The target is the tRNA threonylcarbamoyladenosine biosynthesis protein TsaE from Acidobacteriota.

Target sequence: MITHDADHTIRAGREIAKELTAPLLILLSGELGAGKTTLAKGLISGLGAAPEDEVTSPTFTLVHEFRGAPPASIVVYHIDLYRIDGPADMATLGLEDIFLAPAVILVEWSEKWRMPSDWPVLKISLAVGDDHTRTITLC

Starting minibinder: MRRRRRVRPELVIRDTGGGLEYFFRASDEDDDEEEEYPLDEEVFKRLFPRLLAREEISLDVFARLLRQ

The predicted pose of the binder on its target:
């Protein structure tokens, strides 16, 4: 049996990133353990915003900011809403400043919040099938 | 290959253990059917910018790219 590993998911994220430009909202969905943070490693490193090993789950910090060096020079926010309970918690995050300049905003658990933005949106969903197949759907 | 009035296009990257495979998934809004069509990587790379730009990716456009 050939095992699926994080390298393939990271590579997919890097390939996706080649086509991306700011401003952009990326809405990640998928069950826990489907590889959302692993894909984020590929996306953020592929955008030139940070090395793969600096990308960790922001579940407890809620928001990570990455600023890429030239030539990328891109700003990426990685947001994880897993621990947010309702609209009052969202309001306390004070995220209005991230929309003041072009950036790529990568949001895990985005179904918990309807962000007030007219930025382009890319939805990415991840699933793991019964045969260990990992599927990344872009829409 | 018949084009319908409205199609919900999705691009799919699948890992079955041997590497990355690419697909175009079309949902016909009139009859609620979904179909997947395998793509080589070069066709995927041509379609993805169109999806990002929210350009219409009809079955007719897709069929034309397959003939290349």
């Amino acid at each position: 049996m050939i095992t699926h590993d994080a390298d393939h998911t990271i590579r997919a994220g890097r390939e996706i990133a080649k086509e991306l430009t700011a401003p952009l909202l990326i809405l990640l969905s998928g069950e826990l353990g489907a590889g959302k943070t692993t894909l984020a490693k590929g996306l953020i490193s592929g955008l030139g915003a940070a090395p793969e090993d600096e990308v960790t789950s922001p579940t407890f910090t809620l928001v990570h900011e990455f600023r890429g060096a030239p030539p990328a020079s891109i700003v990426v926010y990685h947001i994880d809403l897993y621990r947010i309970d309702g609209p009052a918690d969202m309001a306390t995050l004070g995220l209005e400043d991230i929309f003041l300049a072009p950036a790529v905003i990568l949001v895990e658990w985005s179904e918990k919040w309807r962000m007030p933005s007219d930025w382009p949106v890319l939805k990415i969903s991840l699933a793991v099938g019964d045969d260990h197949t990992r599927t990344i759907t872009l829409c | 290959m018949r084009r319908r009035r409205r199609v919900r296009p999705e691009l799919v990257i699948r890992d079955t253990g041997g590497g990355l495979e690419y697909f175009f998934r079309a949902s016909d809004e009139d009859d609620d059917e979904e179909e997947e069509y395998p793509l080589d990587e070069e066709v995927f790379k041509r379609l993805f910018p169109r999806l990002l730009a929210r350009e219409e990716i009809s079955l007719d456009v897709f069929a034309r790219l397959l003939r290349q």

All structures and changes in binding described here were predicted by computation, and none was measured.

## Step 1: Val12Ile

Val12, in the binder's first strand, only grazed the target's Thr135, Ile136 and Thr137. With Val12Ile, the design was expected to bind about as well as before. Isoleucine grazed the same residues, so its extra carbon apparently found little to fill. The starting design remained the current lead.

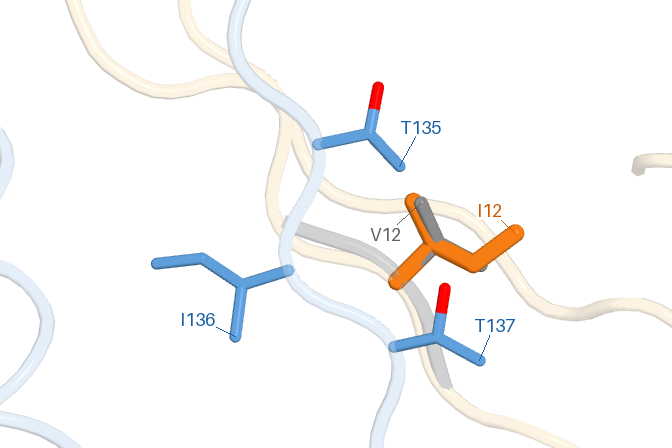
Val12Ile beside the target's Thr135, Ile136 and Thr137, with the old side chain in gray, the new one in orange and target residues in blue. Only one of the repeated predictions is pictured each time, with dashes for its possible hydrogen bonds; a bond that most other predictions lack is treated as absent in the text.

## Step 2: Arg4Tyr and Leu51Arg

The binder's Arg4, in a loop, had no lasting contact with the target, while Leu51, in its first helix, rested against the target's Cys139. Changing both gave what was expected to be a much weaker binder. It could not be placed reliably on the target, leaving the responsible edit unclear, and both were dropped.

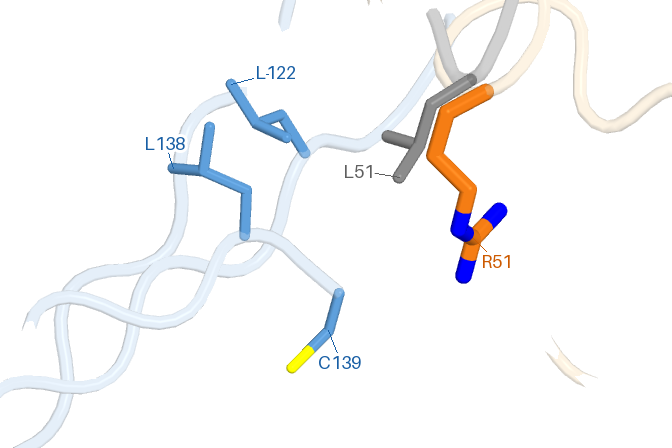
Leu51Arg with the target's Leu122, Leu138 and Cys139.

## Step 3: Lys45Phe and Leu51Arg

Both edits fell in the binder's first helix, where Lys45 brushed the target's Glu15 and Leu51 lay against Cys139. The variant was expected to be a far weaker binder and was discarded. Phe45 settled against Glu15, but Arg51 hardly reached Cys139, so any benefit from the ring may have been outweighed by losing the leucine.

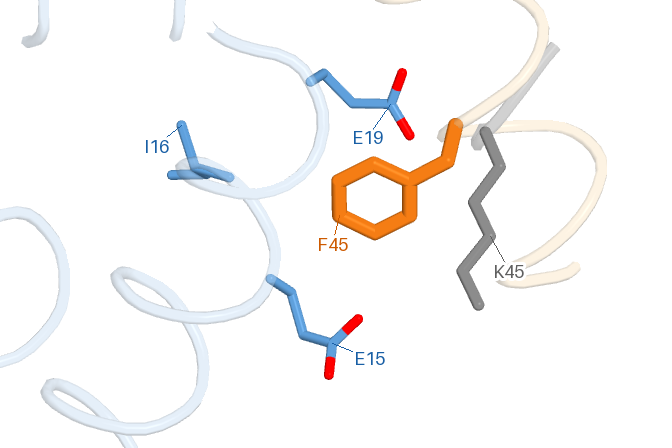
Lys45Phe with the target's Glu15, Ile16 and Glu19.

## Step 4: Leu51Arg

Here the binder's Leu51, which covered the target's Cys139, became arginine with no accompanying edit. A much weaker binder was predicted, with no dependable placement on the target. This edit alone could therefore account for the two previous losses. Replacing a compact nonpolar group with a long, charged one probably disrupted the local packing, and leucine stayed.

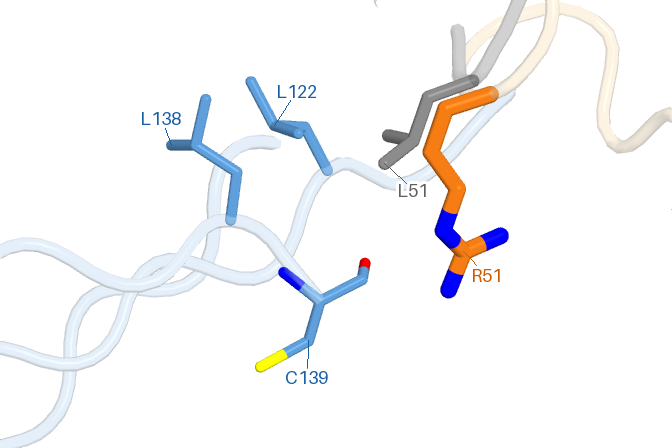
Leu51Arg near the target's Leu122, Leu138 and Cys139.

## Step 5: Arg54Ile

Arg54, in the loop after the binder's first helix, formed a hydrogen bond to the backbone of the target's Val121. The isoleucine variant was expected to be a much weaker binder and was set aside. Its position on the target was uncertain, but an isoleucine side chain cannot make that bond, which may have contributed.

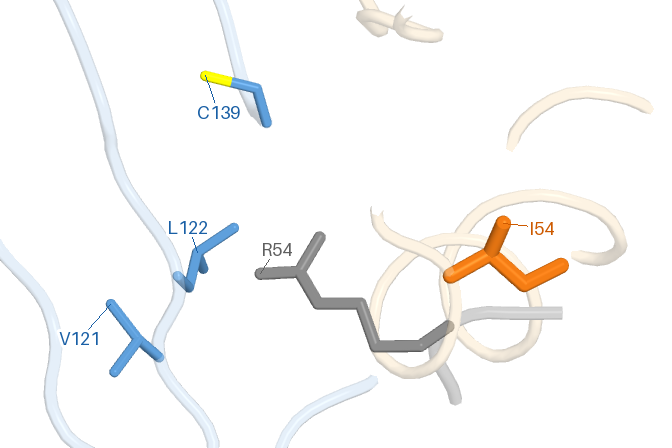
Arg54Ile with the target's Val121, Leu122 and Cys139.

## Step 6: Arg54Met

The same binder arginine, hydrogen-bonded to the target's Val121 backbone, next became methionine. This too was expected to be a weaker binder, though less severely so. Met54 held no consistent target contact. Methionine is long and flexible but lacks arginine's hydrogen-bond donors, so both replacements suggested that the polar tip mattered. Arg54 was retained.

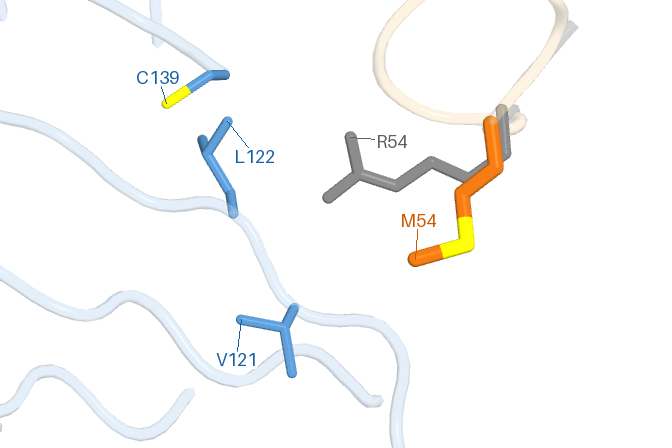
Arg54Met with the target's Val121, Leu122 and Cys139.

## Step 7: Gly19Tyr and Leu52Phe

The binder's loop residue Gly19 skimmed the target's His8, and Leu52, in the first helix, nestled against the target's Glu19, Leu20 and Leu122. Prediction made the double variant a far weaker binder, and neither edit was kept. No reliable bound arrangement emerged. Tyrosine might have strained a loop that needed glycine's flexibility, or phenylalanine might have crowded a leucine-sized site.

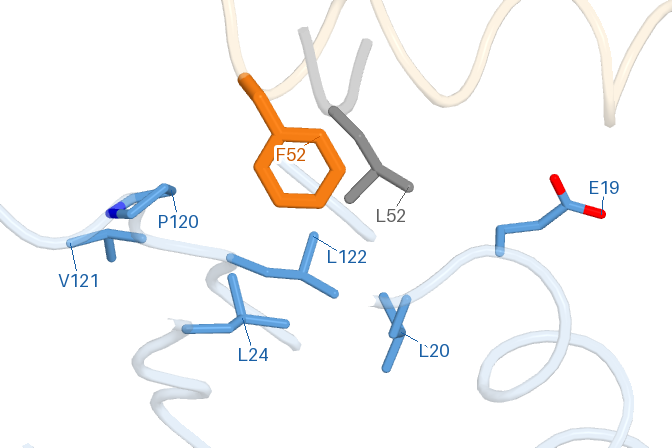
Leu52Phe among target residues including Glu19, Leu20 and Leu122.

## Step 8: Lys45Phe and Pro49Ala

In the binder's first helix, Lys45 lightly touched the target's Glu15, and Pro49 lightly touched Glu19. Together, the edits were expected to make a stronger binder, and this design became the current lead.

Phe45 lay against Glu15, while Ala49 still only brushed Glu19. Elsewhere, the binder's Leu11 lost its packing against the target's Leu138, and the binder's Arg14 lost its hydrogen bond to Thr135. The ring may have covered the carbon portion of Glu15, and alanine may have steadied the helix by restoring the backbone NH that proline lacks. Neither edit was tested alone, so the credit belonged to the pair.

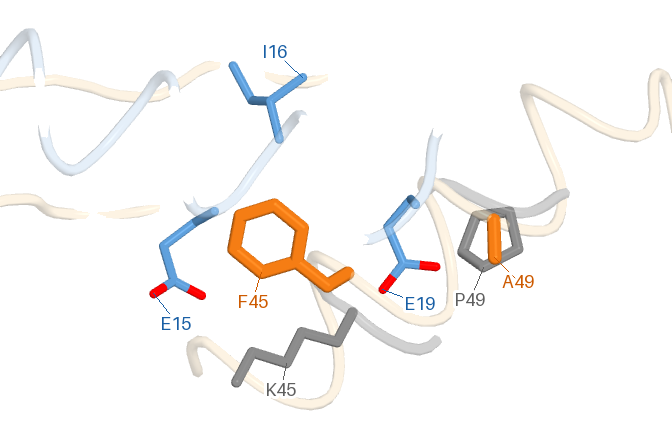
Lys45Phe and Pro49Ala with the target's Glu15, Ile16 and Glu19.

## Step 9: Thr16Arg

Thr16, in a binder loop, leaned on the target's Thr133. Arginine there left the expected binding essentially unchanged. It kept that contact, and the binder's Arg14 came to rest against Thr135. The site seemed to tolerate a longer side chain without rewarding it, so the current lead stood.

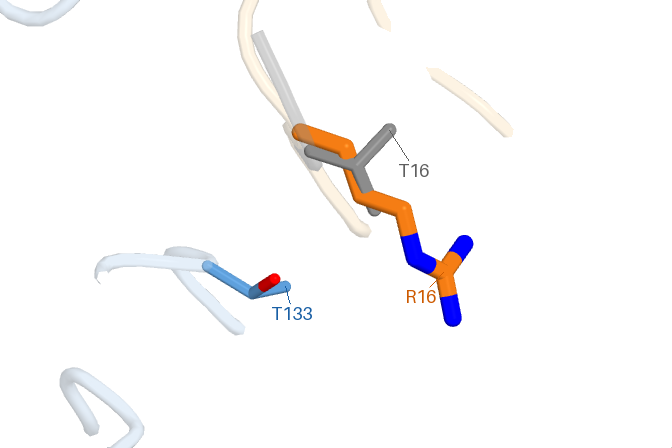
Thr16Arg beside the target's Thr133.

## Step 10: Tyr37Arg and Leu51Arg

Tyr37, in the binder's third strand, had no persistent target contact, and Leu51 sat against the target's Cys139. With arginine at both positions, a weaker binder was expected, and the pair was dropped. Arg37 also made no lasting contact. Arg51 lay against Cys139 and hydrogen-bonded to its backbone, but the neighbouring Leu52 lost contact with the target's Leu122. The new bond may not have repaid the disturbed nonpolar packing.

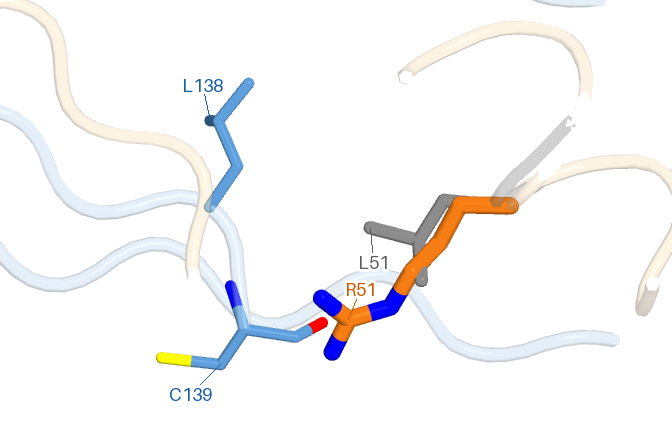
Leu51Arg with the target's Leu138 and Cys139.

## Step 11: Leu52Thr

The binder's Leu52, seated against the target's Glu19, Leu20 and Leu122, became threonine. The result was expected to be a weaker binder. Thr52 only grazed Glu19 and Leu20 and no longer reached Leu122. Shorter and more polar, it probably left this largely hydrophobic site underfilled, and Leu52 was kept.

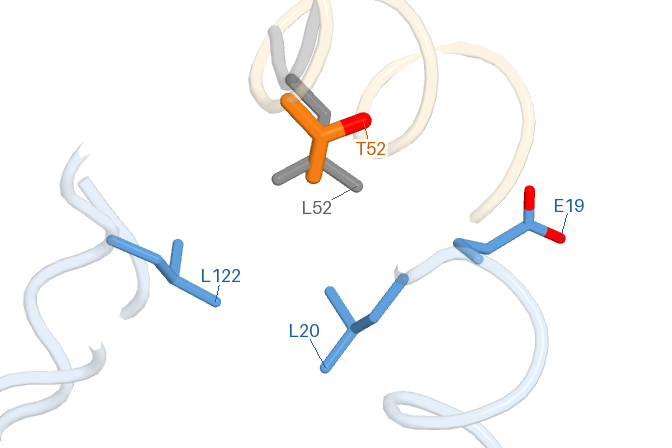
Leu52Thr with the target's Glu19, Leu20 and Leu122.

## Step 12: Val12Ile and Leu51Arg

The binder's Val12 skimmed the target's Thr135, Ile136 and Thr137, while Leu51 contacted Cys139. Combining the edits gave a design expected to bind more weakly than the current lead, so neither was adopted. Ile12 pressed against Thr137 and Arg51 against Cys139, yet the binder's Leu52 again lost Leu122. Since Val12Ile alone had been neutral in the starting design, arginine was the likelier cause.

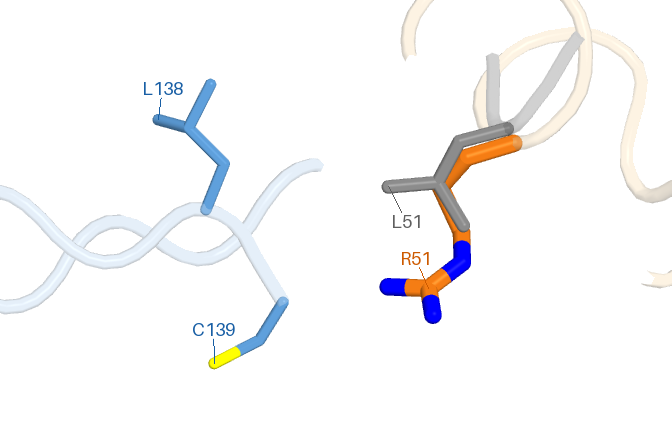
Leu51Arg next to the target's Leu138 and Cys139.

## Step 13: Arg6Lys and Arg25Phe

The binder's Arg6, in a loop, had no stable target contact, whereas Arg25, in its second strand, hydrogen-bonded to the target's Thr137 in the current lead. The edited design was expected to be a weaker binder and was not kept. Neither new residue engaged the target consistently. Losing the bond to the threonine was a plausible cause, though the edits were not separated.

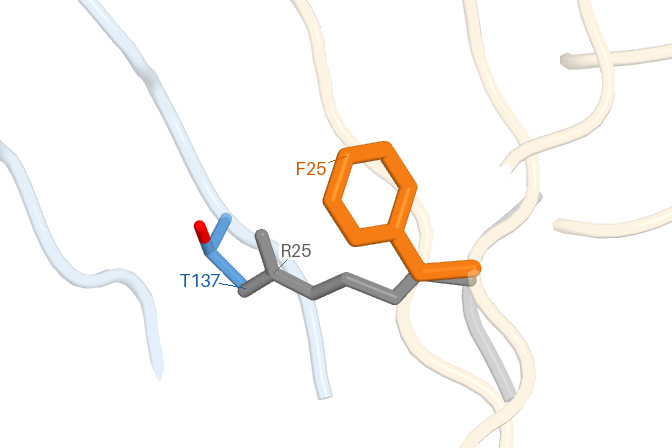
Arg25Phe with the target's Thr137.

## Step 14: Ile13Gln and Leu52Lys

Ile13, in the binder's first strand, rested on the target's Ile16 and formed a backbone hydrogen bond with Ile136. The binder's Leu52 lay against Glu19, Leu20 and Leu122. A far weaker binder was expected from this pair, which was discarded. The variant could not be positioned with confidence. Both edits put polar groups against nonpolar surface, where shedding water is costly, so either could have been responsible.

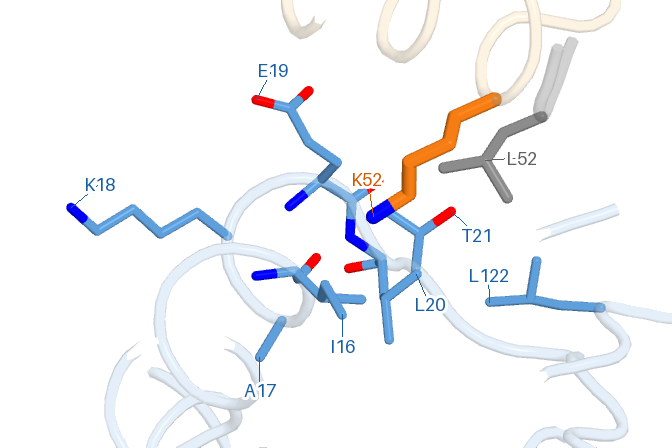
Leu52Lys, with the variant laid onto the earlier design's pose, near target residues including Glu19, Leu20 and Leu122.

## Step 15: Glu42Arg

Glu42, in the binder's first helix, had no sustained contact with the target. Reversing its charge was expected to make neither a stronger nor a weaker binder. Arg42 made no lasting contact either, probably being too far away to matter, and the current lead was unchanged.

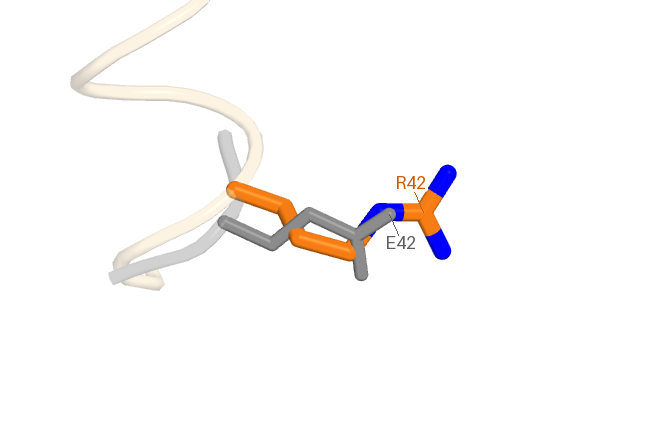
Glu42Arg, with no target residue close enough to be drawn.

## Step 16: Leu11Phe and Asp15Glu

The binder's Leu11 and Asp15, both in the first strand, made backbone hydrogen bonds with the target's Leu138 and Arg134, respectively. Asp15 also lay against the target's His8 and hydrogen-bonded to it, close to the like-charged Asp5. The variant was expected to be a weaker binder, and both edits were dropped.

The backbone bonds survived, and Phe11 gained packing against Leu138. Glu15 of the binder touched His8, Thr9 and Arg134, but hydrogen-bonded to Thr9 instead of His8. The binder's Thr16 left Thr133 and gained a backbone hydrogen bond to His8. The longer side chains may have shifted a well-fitted strand and loop, but the contacts did not clearly explain the loss.

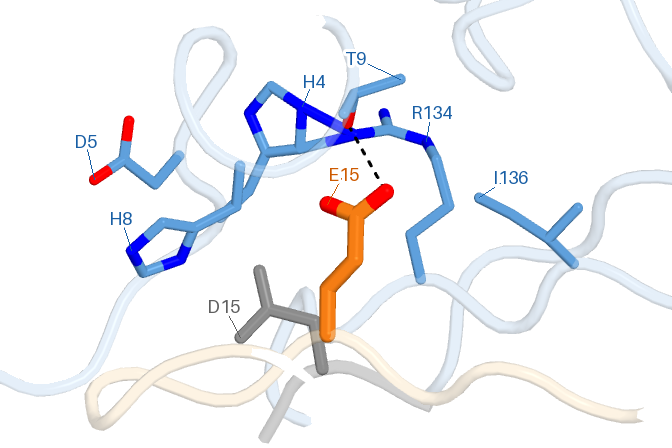
Asp15Glu among target residues including Asp5, His8, Thr9 and Arg134.

## Step 17: Ala49Ser

Ala49, in the binder's first helix, just brushed the target's Glu19. With serine, the design was expected to be about as strong a binder as the current lead. Ser49 hydrogen-bonded to Glu19, but such a bond may merely replace one to water, and serine favors helices less than alanine does. Alanine stayed.

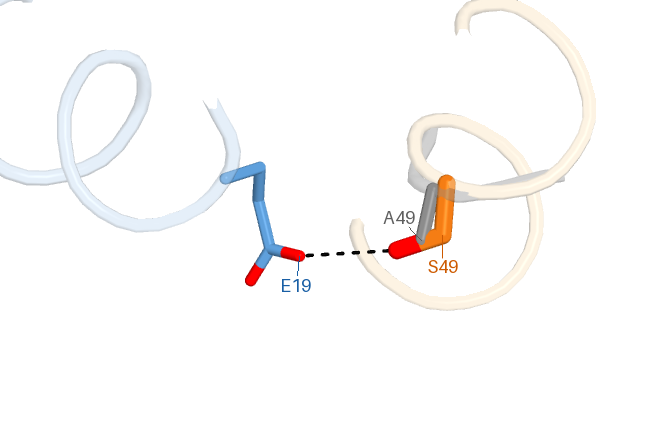
Ala49Ser beside the target's Glu19.

## Step 18: Phe62Leu

Phe62, in the binder's second helix, had no regular contact with the target. The leucine variant was expected to be a stronger binder and became the current lead. Leu62 had no regular contact either, so the interface did not explain the gain. An effect on the binder's own packing was one possibility.

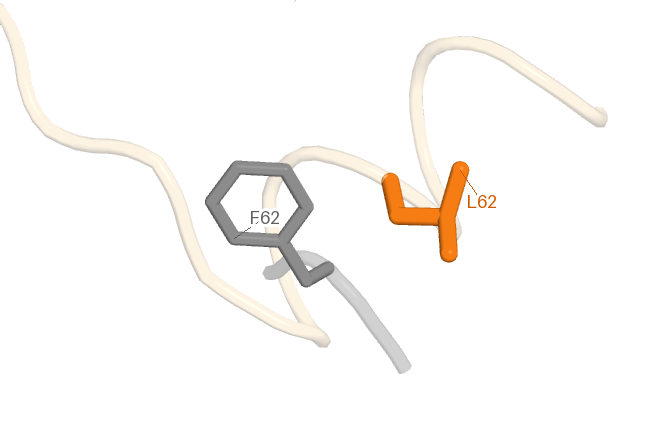
Phe62Leu, with no target residue near enough to be drawn.

## Step 19: Glu34Asn and Leu51Arg

Glu34, in the binder's third strand, made no lasting target contact, and Leu51 rested on the target's Cys139. Once edited, the design was expected to be a weaker binder, so the current lead held. Asn34 gained no contact, Arg51 scarcely touched Cys139, and the binder's Leu52 lost Leu122 once more. Arginine probably unsettled the packing at this end of the helix.

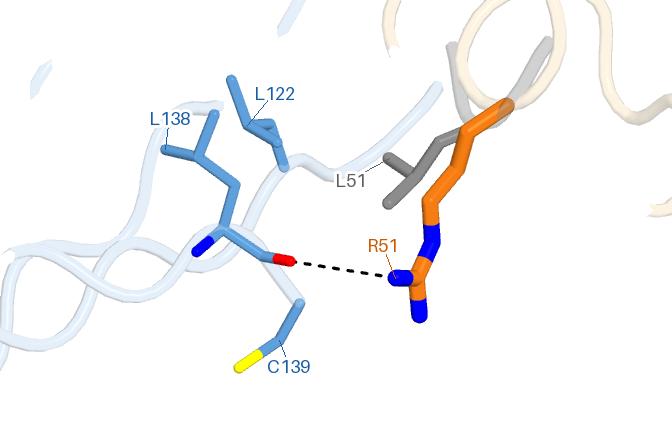
Leu51Arg alongside the target's Leu122, Leu138 and Cys139.

## The resulting design

The best design overall came from step 18 and carried Lys45Phe, Pro49Ala and Phe62Leu. It was expected to be a much stronger binder than the starting design, and its interface was predicted with confidence.

Final sequence: MRRRRRVRPELVIRDTGGGLEYFFRASDEDDDEEEEYPLDEEVFFRLFARLLAREEISLDVLARLLRQ

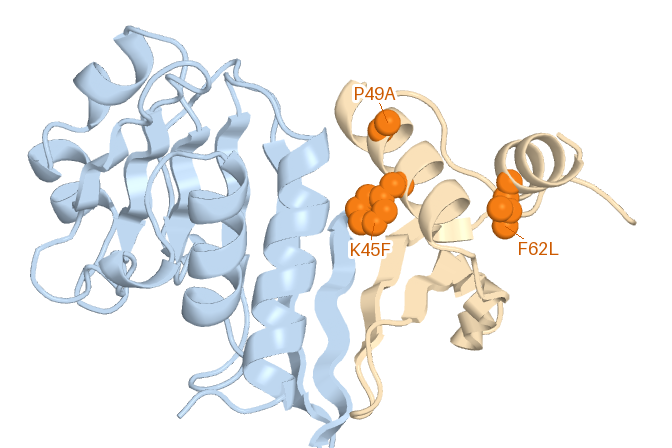
The whole final complex, with the target in pale blue, the binder in pale orange and side chains that differ from the start as orange spheres.

## What the target wants

The predictions favored a binder strand paired with the target's strand, with backbone hydrogen bonds from binder residues 11, 13 and 15 to Leu138, Ile136 and Arg134. In the best model, the binder's nonpolar Ile13 covered the target's Ala12 and Ile16, its short Asp15 hydrogen-bonded to His8, and its Leu20 lay against His8, Arg11 and Ala12.

They also favored a hydrophobic face on the binder's first helix. Phe44 met the target's Leu138, Phe45 met Glu15 and Ile16, and Phe48 spanned Ile16, Glu19, Leu20, Leu122 and Leu138, although Phe44 and Phe48 were never varied. Leucine was preferred at binder position 51, against Cys139, and at 52, against Glu19, Leu20 and Leu122. Position 49 accepted alanine or serine. Arginine was preferred at 54, though its bond to Val121 was not seen in the final model, and leucine at 62, away from the interface.

The predictions argued against arginine at binder position 51, nonpolar replacements at 54 and a small polar residue at 52. Aromatic or charged residues at 52, and glutamine at 13, also fared badly, though only alongside other edits. Added hydrogen bonds brought no predicted gain when they came at the edge of the site or at the expense of its nonpolar packing.